# Mutating an antibody Fv against a MerR-type helix-turn-helix protein

The target is a Chloroflexota protein containing a MerR-type helix-turn-helix domain, and the sequence used here may be just one domain of it.

Target sequence: MPIRINGSIYYRTAEAARIAGVSRSTLLRWVEKGIIEDTPRRDRRGWRLFTEEAVKEIKREASTVEESEQCGRVSGRQ

The site centers on a loop running from Gly34 to Arg41, flanked by charged helical residues including Glu53, Glu57, Arg60 and Glu61. Asn6 and Tyr10 also lie nearby.

Starting Fv: VH: QVQLVQSGAEVKKPGSSVKVSCKASGGTFNDYSIIWVRQAPGQGLEWMGRIILISGNTNYAQKFQGRVTITADKSTTTAYMELSSLRSEDTAVYYCARTDKRKFYEGYPDWGQGTLVTVSS VL: DIQMTQSPSTLSASVGDRVTITCRASQSIDDYLAWYQQKPGKAPKLLIYKASNLQSGVPSRFSGSGSGTEFTLTISSLQPDDFATYYCQQYFLSPKTFGQGTKLEIK

Modelled complex:
Amino acid sequence: MPIRINGSIYYRTAEAARIAGVSRSTLLRWVEKGIIEDTPRRDRRGWRLFTEEAVKEIKREASTVEESEQCGRVSGRQ
Amino acid sequence: QVQLVQSGAEVKKPGSSVKVSCKASGGTFNDYSIIWVRQAPGQGLEWMGRIILISGNTNYAQKFQGRVTITADKSTTTAYMELSSLRSEDTAVYYCARTDKRKFYEGYPDWGQGTLVTVSS
Amino acid sequence: DIQMTQSPSTLSASVGDRVTITCRASQSIDDYLAWYQQKPGKAPKLLIYKASNLQSGVPSRFSGSGSGTEFTLTISSLQPDDFATYYCQQYFLSPKTFGQGTKLEIK
């Protein structure tokens, strides 16, 4: 469920991951490794809040990984 | 002993583009983000955008979206900022800065020397 | 965008004085605030990060405090080398905006 703060829309980790087409655990690993910039914004319970722009970054990273996997798996049978 | 060395000053005509380079040394290139900040004469600092070097992911201030492109070349350890459709108000000193991609909470400890870009008819 | 407003715009003080510069954010930035010193013709230099942490190599007469929307930079005993312009920066949300600057002039 998106969250509105000062007119801006934010997403919790599971929602951000779902929209970007990755698992929650993949997104958390990317943040931990610095592949995606961590968000300092937290809700009242301490959970991450991602901006719409952050979700676009996550989508771009997901597309890059998907393209790599397609290229790398053409002929591994021999 | 981190060093960020930028390309030299440029004079440009309105409507053209400029590409400023920032060569990084010290530490492992992919551990960092490169940030671009500009300062018009007599004015304050303006954040433009950044690139996360390991992934190539960029984030731009909305004011520059569509005109700025930040890239990096890992083989030469160099980041680039290109600004298109230049106007006189783009006259500024352009700085690159660096921060660890996982320690963004430490602010920007490392800065290049700045590149003056003058846009005039 | 988060606006950062510094005060005062210009501050005149004597060597040995205690000076305080304030920075106000248009919304909470928790403690994701940095202070920079900039001298003419030079790049900014990081002084304080995360509101109150002194950067390595910065003299201990510099200190920072605050959280939420109000922050201060304090120089406990002003030295001649401290003549410069000071900027705060929030890095809570992009764009990571700066204050407009405070020019510290030594009498």
């Amino acid at each position: 469920m998106p969250i509105r703060i000062n007119g801006s829309i934010y997403y919790r980790t599971a929602e951000a991951a779902r929209i970007a087409g990755v698992s929650r655990s993949t997104l958390l690993r990317w943040v931990e490794k610095g592949i995606i910039e961590d968000t300092p914004r937290r809700d009242r319970r301490g959970w991450r809040l991602f901006t719409e722009e952050a979700v676009k970054e996550i989508k771009r990273e997901a597309s890059t990984v998907e393209e790599s996997e397609q290229c790398g798996r053409v002929s591994g049978r021999q | 002993q981190v060093q960020l060395v930028q390309s030299g000053a440029e004079v440009k005509k309105p409507g053209s583009s400029v590409k400023v380079s920032c060569k990084a040394s010290g530490g492992t290139f992919n551990d960092y983000s490169i940030i671009w900040v500009r300062q018009a004469p007599g004015q304050g600092l303006e954040w433009m955008g950044r690139i996360i070097l390991i992934s190539g992911n960029t984030n731009y201030a909305q004011k520059f979206q569509g005109r700025v492109t930040i890239t990096a070349d890992k083989s030469t350890t160099t980041a680039y900022m290109e600004l298109s459709s230049l106007r006189s108000e783009d006259t500024a000193v352009y700085y690159c800065a660096r921060t660890d991609k996982r320690k963004f909470y430490e602010g920007y400890p490392d800065w290049g020397q700045g590149t003056l870009v003058t846009v005039s008819s | 965008d988060i606006q950062m407003t510094q005060s005062p715009s210009t501050l005149s003080a004597s060597v040995g004085d205690r000076v305080t510069i304030t920075c106000r954010a248009s919304q909470s930035i928790d403690d994701y605030l940095a202070w920079y010193q900039q001298k003419p013709g030079k790049a900014p230099k990081l002084l304080i990060y995360k509101a109150s942490n002194l950067q390595s190599g910065v003299p201990s007469r510099f200190s920072g405090s605050g959280s939420g929307t109000e922050f201060t930079l304090t120089i406990s005993s002003l030295q001649p080398d401290d003549f410069a312009t000071y900027y705060c920066q929030q890095y809570f949300l992009s764009p990571k905006t700066f204050g407009q600057g405070t020019k510290l002039e030594i009498k």

Numbering is sequential along each chain. Binder residues carry the prefix VH or VL, and unprefixed residues belong to the target. Every structure and outcome here comes from computational prediction, with nothing measured in a laboratory. Each design is built from, and compared with, the current lead, which at first is the starting Fv.

## VH N59Q and VL Y32F

The predicted consequence of VH N59Q and VL Y32F for complex formation is essentially no difference. In CDR-H2, VH Asn59 only grazes Glu53 and Glu57, whereas the longer glutamine hydrogen-bonds to Glu57. In CDR-L1, VL Phe32 rests against Pro40 just as tyrosine does. VH Arg102 loses its contact with Lys33, which may offset the new bond. Neither mutation is kept.

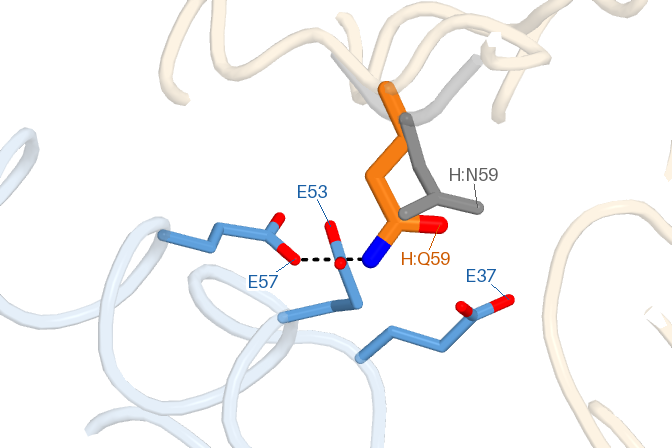
VH N59Q with Glu37, Glu53 and Glu57, showing the old side chain in gray, the new one in orange and target residues in blue. Each close-up shows one of several predicted models, with close polar atoms joined by dashes; the text counts only contacts that most of the models share.

## VH N59K and VL K96H

Carrying VH N59K and VL K96H, the binder is predicted to attach far less firmly. Lysine might seem suited to Glu53 and Glu57, but no reliable pose emerges. The second mutation removes a positive charge from CDR-L3, where VL Lys96 lightly touches Glu37. Either could be responsible, and both are dropped.

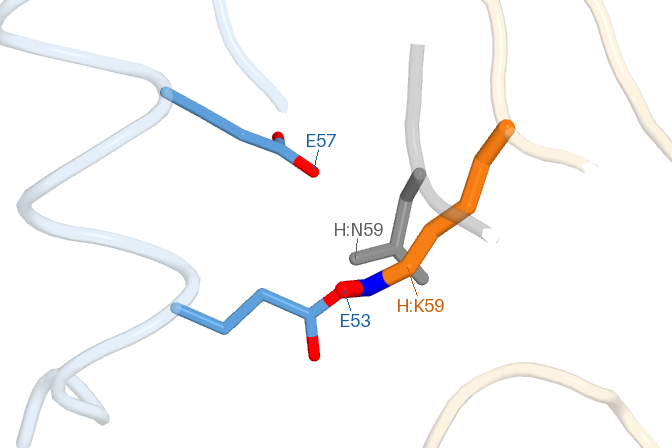
VH N59K with Glu53 and Glu57.

## VH R50H and VL L93Y

VH R50H with VL L93Y probably makes a much worse binder, by prediction, and is discarded. VH Arg50 in CDR-H2 forms salt bridges with Glu37 and Glu57, which a shorter, mostly neutral histidine is unlikely to reproduce. VL Leu93 in CDR-L3 merely brushes Tyr10, Arg41 and Thr51. The lost bridges are the likelier cause, though the variant has no dependable pose and the bulkier tyrosine may contribute.

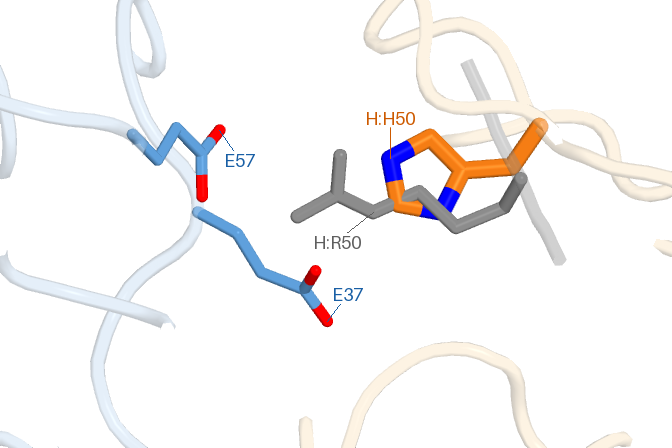
VH R50H with Glu37 and Glu57.

## VH I54S

Computed for VH I54S: much weaker binding. VH Ile54 in CDR-H2 lies against Ile35, and with a small polar serine there the complex cannot be placed with confidence. This single mutation suggests that the hydrophobic contact is an anchor, and the isoleucine stays.

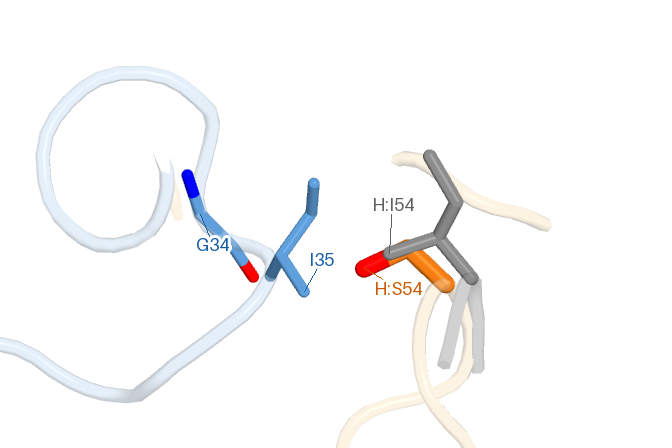
VH I54S overlaid on the earlier design's pose, with Gly34 and Ile35.

## VH T58F

With VH T58F, the result is a tighter predicted binder than the current lead. VH Thr58 in CDR-H2 hydrogen-bonds to Arg60 through its backbone. Phenylalanine keeps that bond and also lays its ring against the arginine. Aromatic rings suit arginine's long chain and flat charged tip, which plausibly explains the gain. This design becomes the current lead.

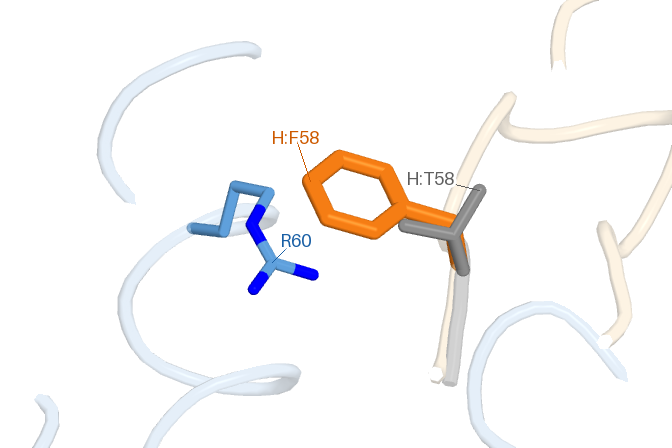
VH T58F with Arg60.

## VH F58A and VL Y91V

If the binder undergoes VH F58A and VL Y91V, its complex is expected to form about as readily. VH Ala58 only skims Glu57 and Arg60, while VL position 91 in CDR-L3 makes no steady contact with either side chain. VH Ile52 loses Ile36, and VH Asn57 loses a bond to the Ile35 backbone.

In exchange, VH Asn59 bonds to Glu53, and VH Tyr105 meets Asp38 and bonds to its backbone. These contacts may compensate, so the ring at VH 58 appears dispensable in this combination. The current lead stands.

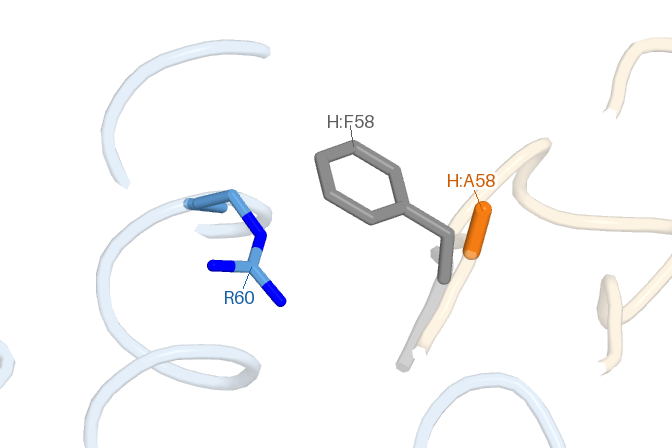
VH F58A with Arg60.

## VH I54S and VH R102V

For VH I54S with VH R102V, the predicted consequence is a large loss, with no trustworthy pose. The mutations replace the side chains touching Ile35 and, from CDR-H3, Lys33. VH I54S has already caused such a loss alone, so we learn little about the valine. Both are set aside.

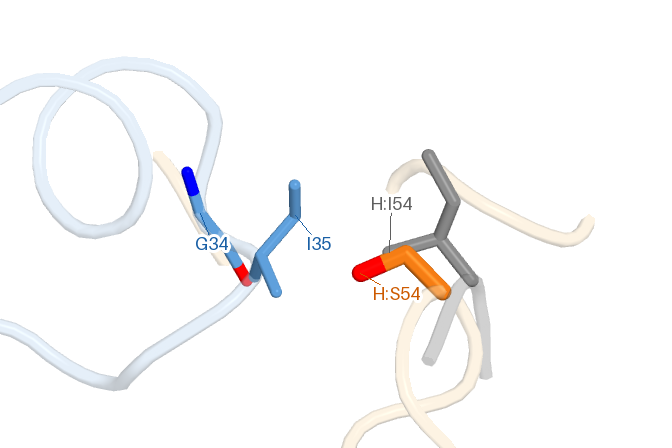
VH I54S, superposed on the earlier design's pose, with Gly34 and Ile35.

## VL L93I

Carrying VL L93I, the binder should attach with about equal firmness in the model. Leucine makes glancing contact with Tyr10, Arg41 and Thr51, and isoleucine with Tyr10 and Arg41. Exchanging isomers at such a loose contact apparently matters little, and leucine stays.

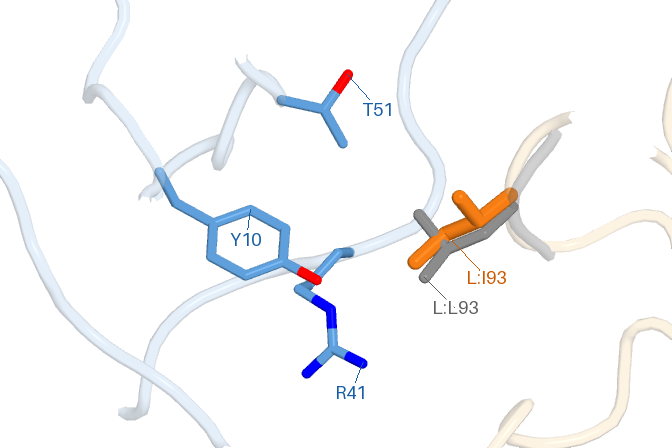
VL L93I with Tyr10, Arg41 and Thr51.

## VL Y32L and VL F92D

The prediction marks VL Y32L with VL F92D as probably a worse binder. VL Leu32 still meets Pro40. In CDR-L3, VL Phe92 covers Pro40 and Arg41, whereas aspartate hydrogen-bonds to Tyr10 and forms a salt bridge with Arg41.

VH Asn59, VH Phe104 and VL Gln27 gain contacts with Glu53, Thr39 and Ser8, respectively. However, VH Arg102 loses Lys33, and VL Lys96 loses the salt bridge it makes with Glu37 in the current lead. Polar bonds, which compete with water, may be poor payment for two aromatic rings. The pair is dropped.

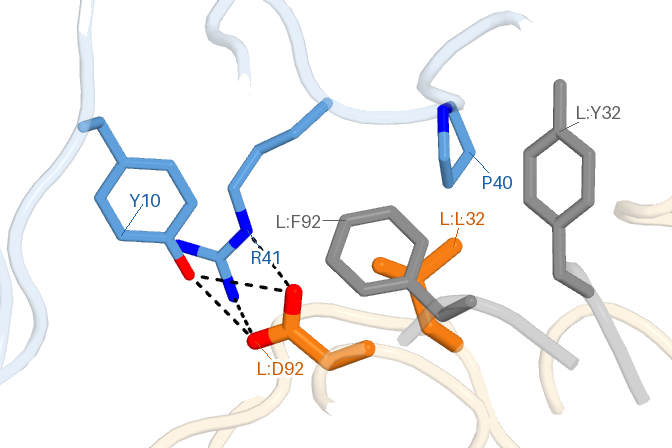
VL F92D and VL Y32L with Tyr10, Pro40 and Arg41.

## VH F104Y

Computed for VH F104Y: essentially unaltered binding. VH Phe104 in CDR-H3 contacts Asp38 and Pro40. Tyrosine stays against Asp38 and bonds to its backbone but gives up Pro40, seemingly an even trade. Phenylalanine is retained.

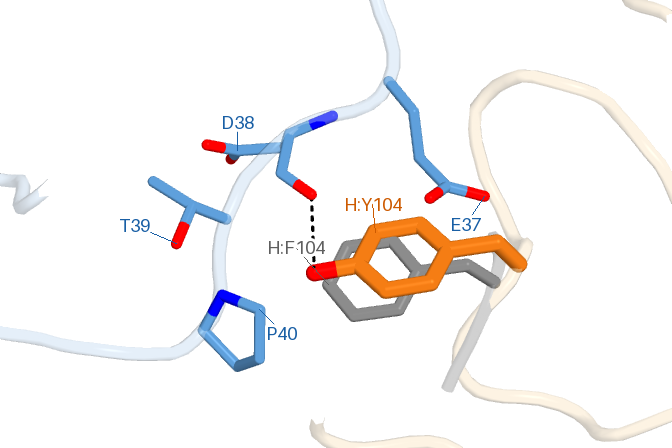
VH F104Y with Glu37, Asp38, Thr39 and Pro40.

## VL F92W and VL K96Y

VL F92W and VL K96Y together give a tighter predicted binder than the current lead. VL Trp92 keeps the contacts with Pro40 and Arg41 and adds a backbone hydrogen bond to Arg41. VL Tyr96 replaces the Glu37 salt bridge with a hydrogen bond and close side-chain contact. Larger rings may cover this loop more fully, though the credit cannot be divided. Both enter the current lead.

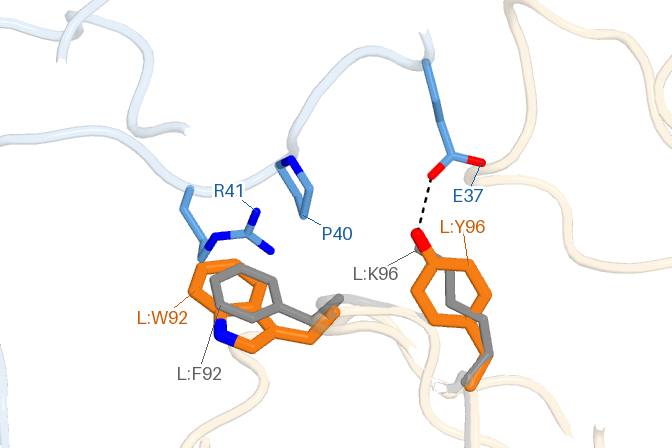
VL F92W and VL K96Y with Glu37, Pro40 and Arg41.

## VH N57Y and VH F58Y

If the binder undergoes VH N57Y and VH F58Y, its complex is predicted to form far less readily. VH Asn57 in CDR-H2 hydrogen-bonds to both the Ile35 backbone and Glu61, and a bulky tyrosine may not fit there. VH F58Y only adds a hydroxyl beside Arg60, but without a credible pose it cannot be cleared. Neither is kept.

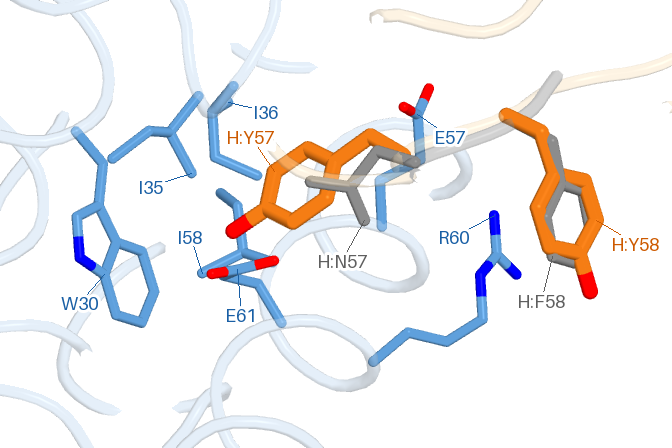
VH N57Y and VH F58Y overlaid on the earlier design's pose, with Trp30, Ile35, Ile36, Glu57, Ile58, Arg60 and Glu61.

## VH I54V and VL W92Y

The modelled consequence of VH I54V and VL W92Y is a large loss. Yet VH Val54 still touches Ile35, and VL Tyr92 keeps Pro40, Arg41 and the backbone bond. Elsewhere, VH Ser55 and VL Tyr96 lose their snug fit against Ile35 and Glu37, respectively. Smaller side chains may loosen the interface, but the contacts do not explain so large an effect. Both mutations are discarded.

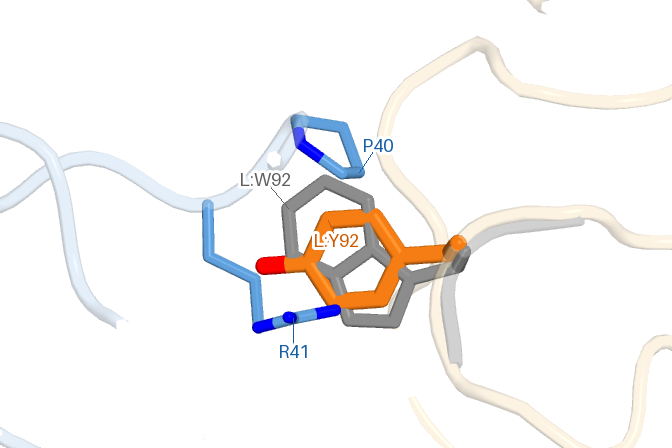
VL W92Y with Pro40 and Arg41.

## VL L93I with VL Trp92 and VL Tyr96 present

Carrying VL L93I in this background, the binder is expected to hold about as firmly. VL Leu93 now sits against Arg41, and isoleucine does the same. Either shape seems adequate, so the current lead is unchanged.

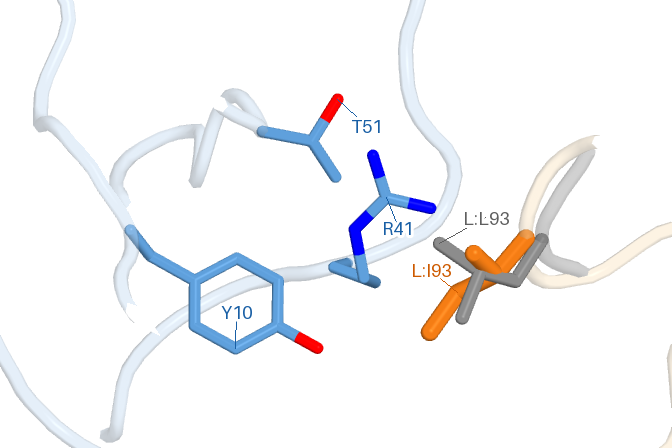
VL L93I beside Tyr10, Arg41 and Thr51.

## VH S55V and VH F58N

VH S55V with VH F58N is predicted to be a much worse binder, lacking any convincing pose. VH Ser55 in CDR-H2 nestles against Ile35 and bonds to its backbone, but valine has no hydroxyl to offer. VH Asn58 removes the ring from Arg60. Since alanine was tolerated there in another combination, suspicion leans toward the valine. Both are dropped.

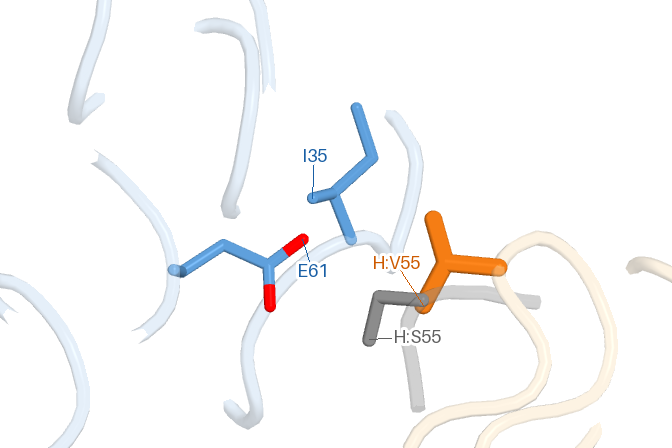
VH S55V with Ile35 and Glu61.

## VL Y32F

Computed for VL Y32F alone: about the same binding. Both rings rest against Pro40, which suggests that the hydroxyl contributes little. The current lead keeps its tyrosine.

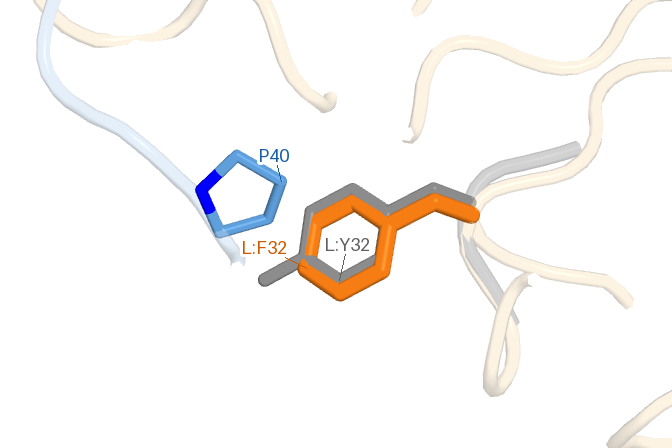
VL Y32F with Pro40.

## VL Y32F and VL Y91I

Combining VL Y32F with VL Y91I yields a tighter predicted binder than the current lead. VL Phe32 still meets Pro40, which VL position 91 only grazes before and after. Elsewhere, VH Phe104 gains contact with Glu37, and VL Gln27 recovers a hydrogen bond to Asn6.

Because VL Y32F alone is neutral, the gain seems to need VL Ile91, alone or with its partner, perhaps through a shift in the neighboring loops. Both mutations are carried forward.

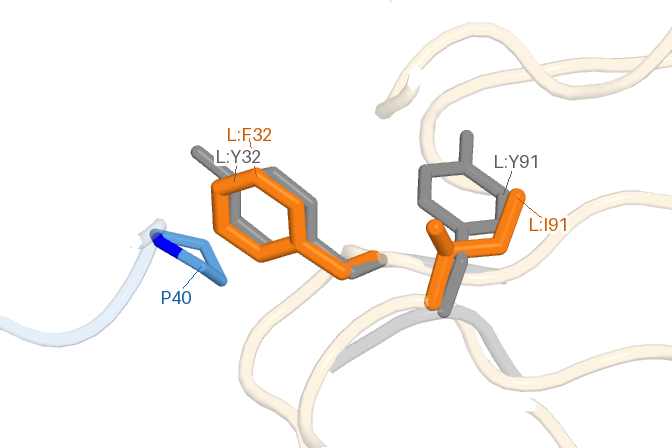
VL Y32F and VL Y91I with Pro40.

## VL Y96R

If the binder undergoes VL Y96R, its complex is expected to form less readily. Arginine turns the hydrogen bond with Glu37 into a salt bridge, but the bonds from VL Gln27 to Asn6 and from the VL Trp92 backbone to Arg41 disappear. VH Arg50 already pairs with Glu37, so another positive charge may add little while disturbing its neighbors. Tyrosine stays.

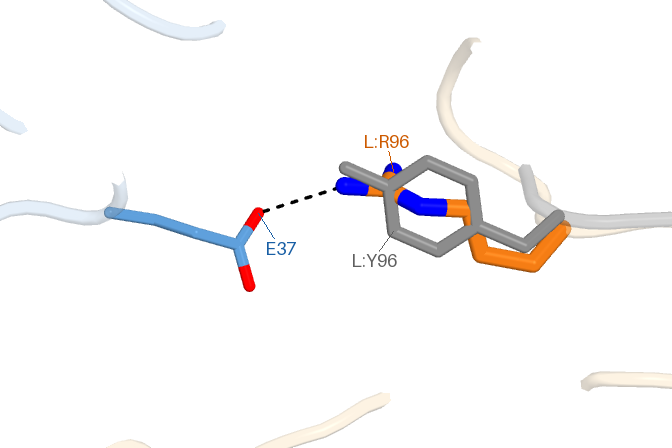
VL Y96R with Glu37.

## The best design

The best design carries VH T58F with VL Y32F, Y91I, F92W and K96Y. It is predicted to bind far better than the starting Fv, and its interface is modelled with confidence.

Final Fv: VH: QVQLVQSGAEVKKPGSSVKVSCKASGGTFNDYSIIWVRQAPGQGLEWMGRIILISGNFNYAQKFQGRVTITADKSTTTAYMELSSLRSEDTAVYYCARTDKRKFYEGYPDWGQGTLVTVSS VL: DIQMTQSPSTLSASVGDRVTITCRASQSIDDFLAWYQQKPGKAPKLLIYKASNLQSGVPSRFSGSGSGTEFTLTISSLQPDDFATYYCQQIWLSPYTFGQGTKLEIK

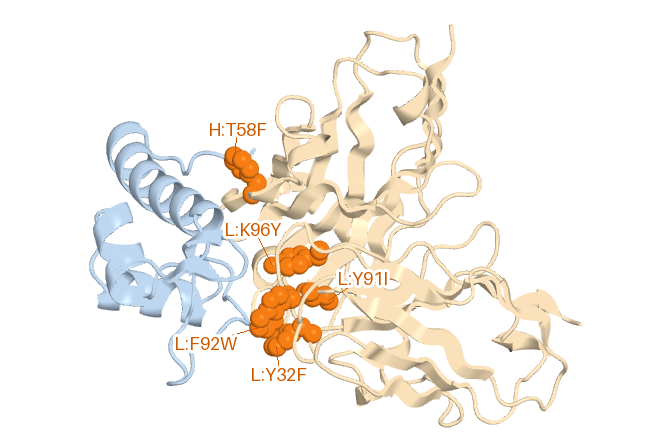
The whole final complex, with the target in pale blue, the binder in pale orange and side chains that differ from the start as orange spheres.

## What this target wants from a binder

The predictions favor a CDR-H2 fitted closely to the start of the target loop. VH Ile54 supplies hydrophobic bulk against Ile35, VH Ile52 meets Ile36 and Glu37, and the small polar VH Ser55 and VH Asn57 bond to the Ile35 backbone. VH Arg50 bridges Glu37 and Glu57. The evidence is clearest for VH Ile54, since the others were changed only in pairs or not at all.

Around this core, the predictions favor aromatic side chains: VH Phe58 at Arg60, VH Phe104 at Glu37 and Asp38, VL Phe32 at Pro40, VL Trp92 across Pro40 and Arg41, and VL Tyr96 bonding to Glu37. VL Ile91 appears to help indirectly, while VL 93 accepts leucine or isoleucine.

They argue against shrinking VH Ile54, disturbing the polar contacts of CDR-H2, or trading light-chain rings for charges. On this charged surface, both designs that introduce a salt bridge in place of an aromatic ring are predicted to bind more weakly.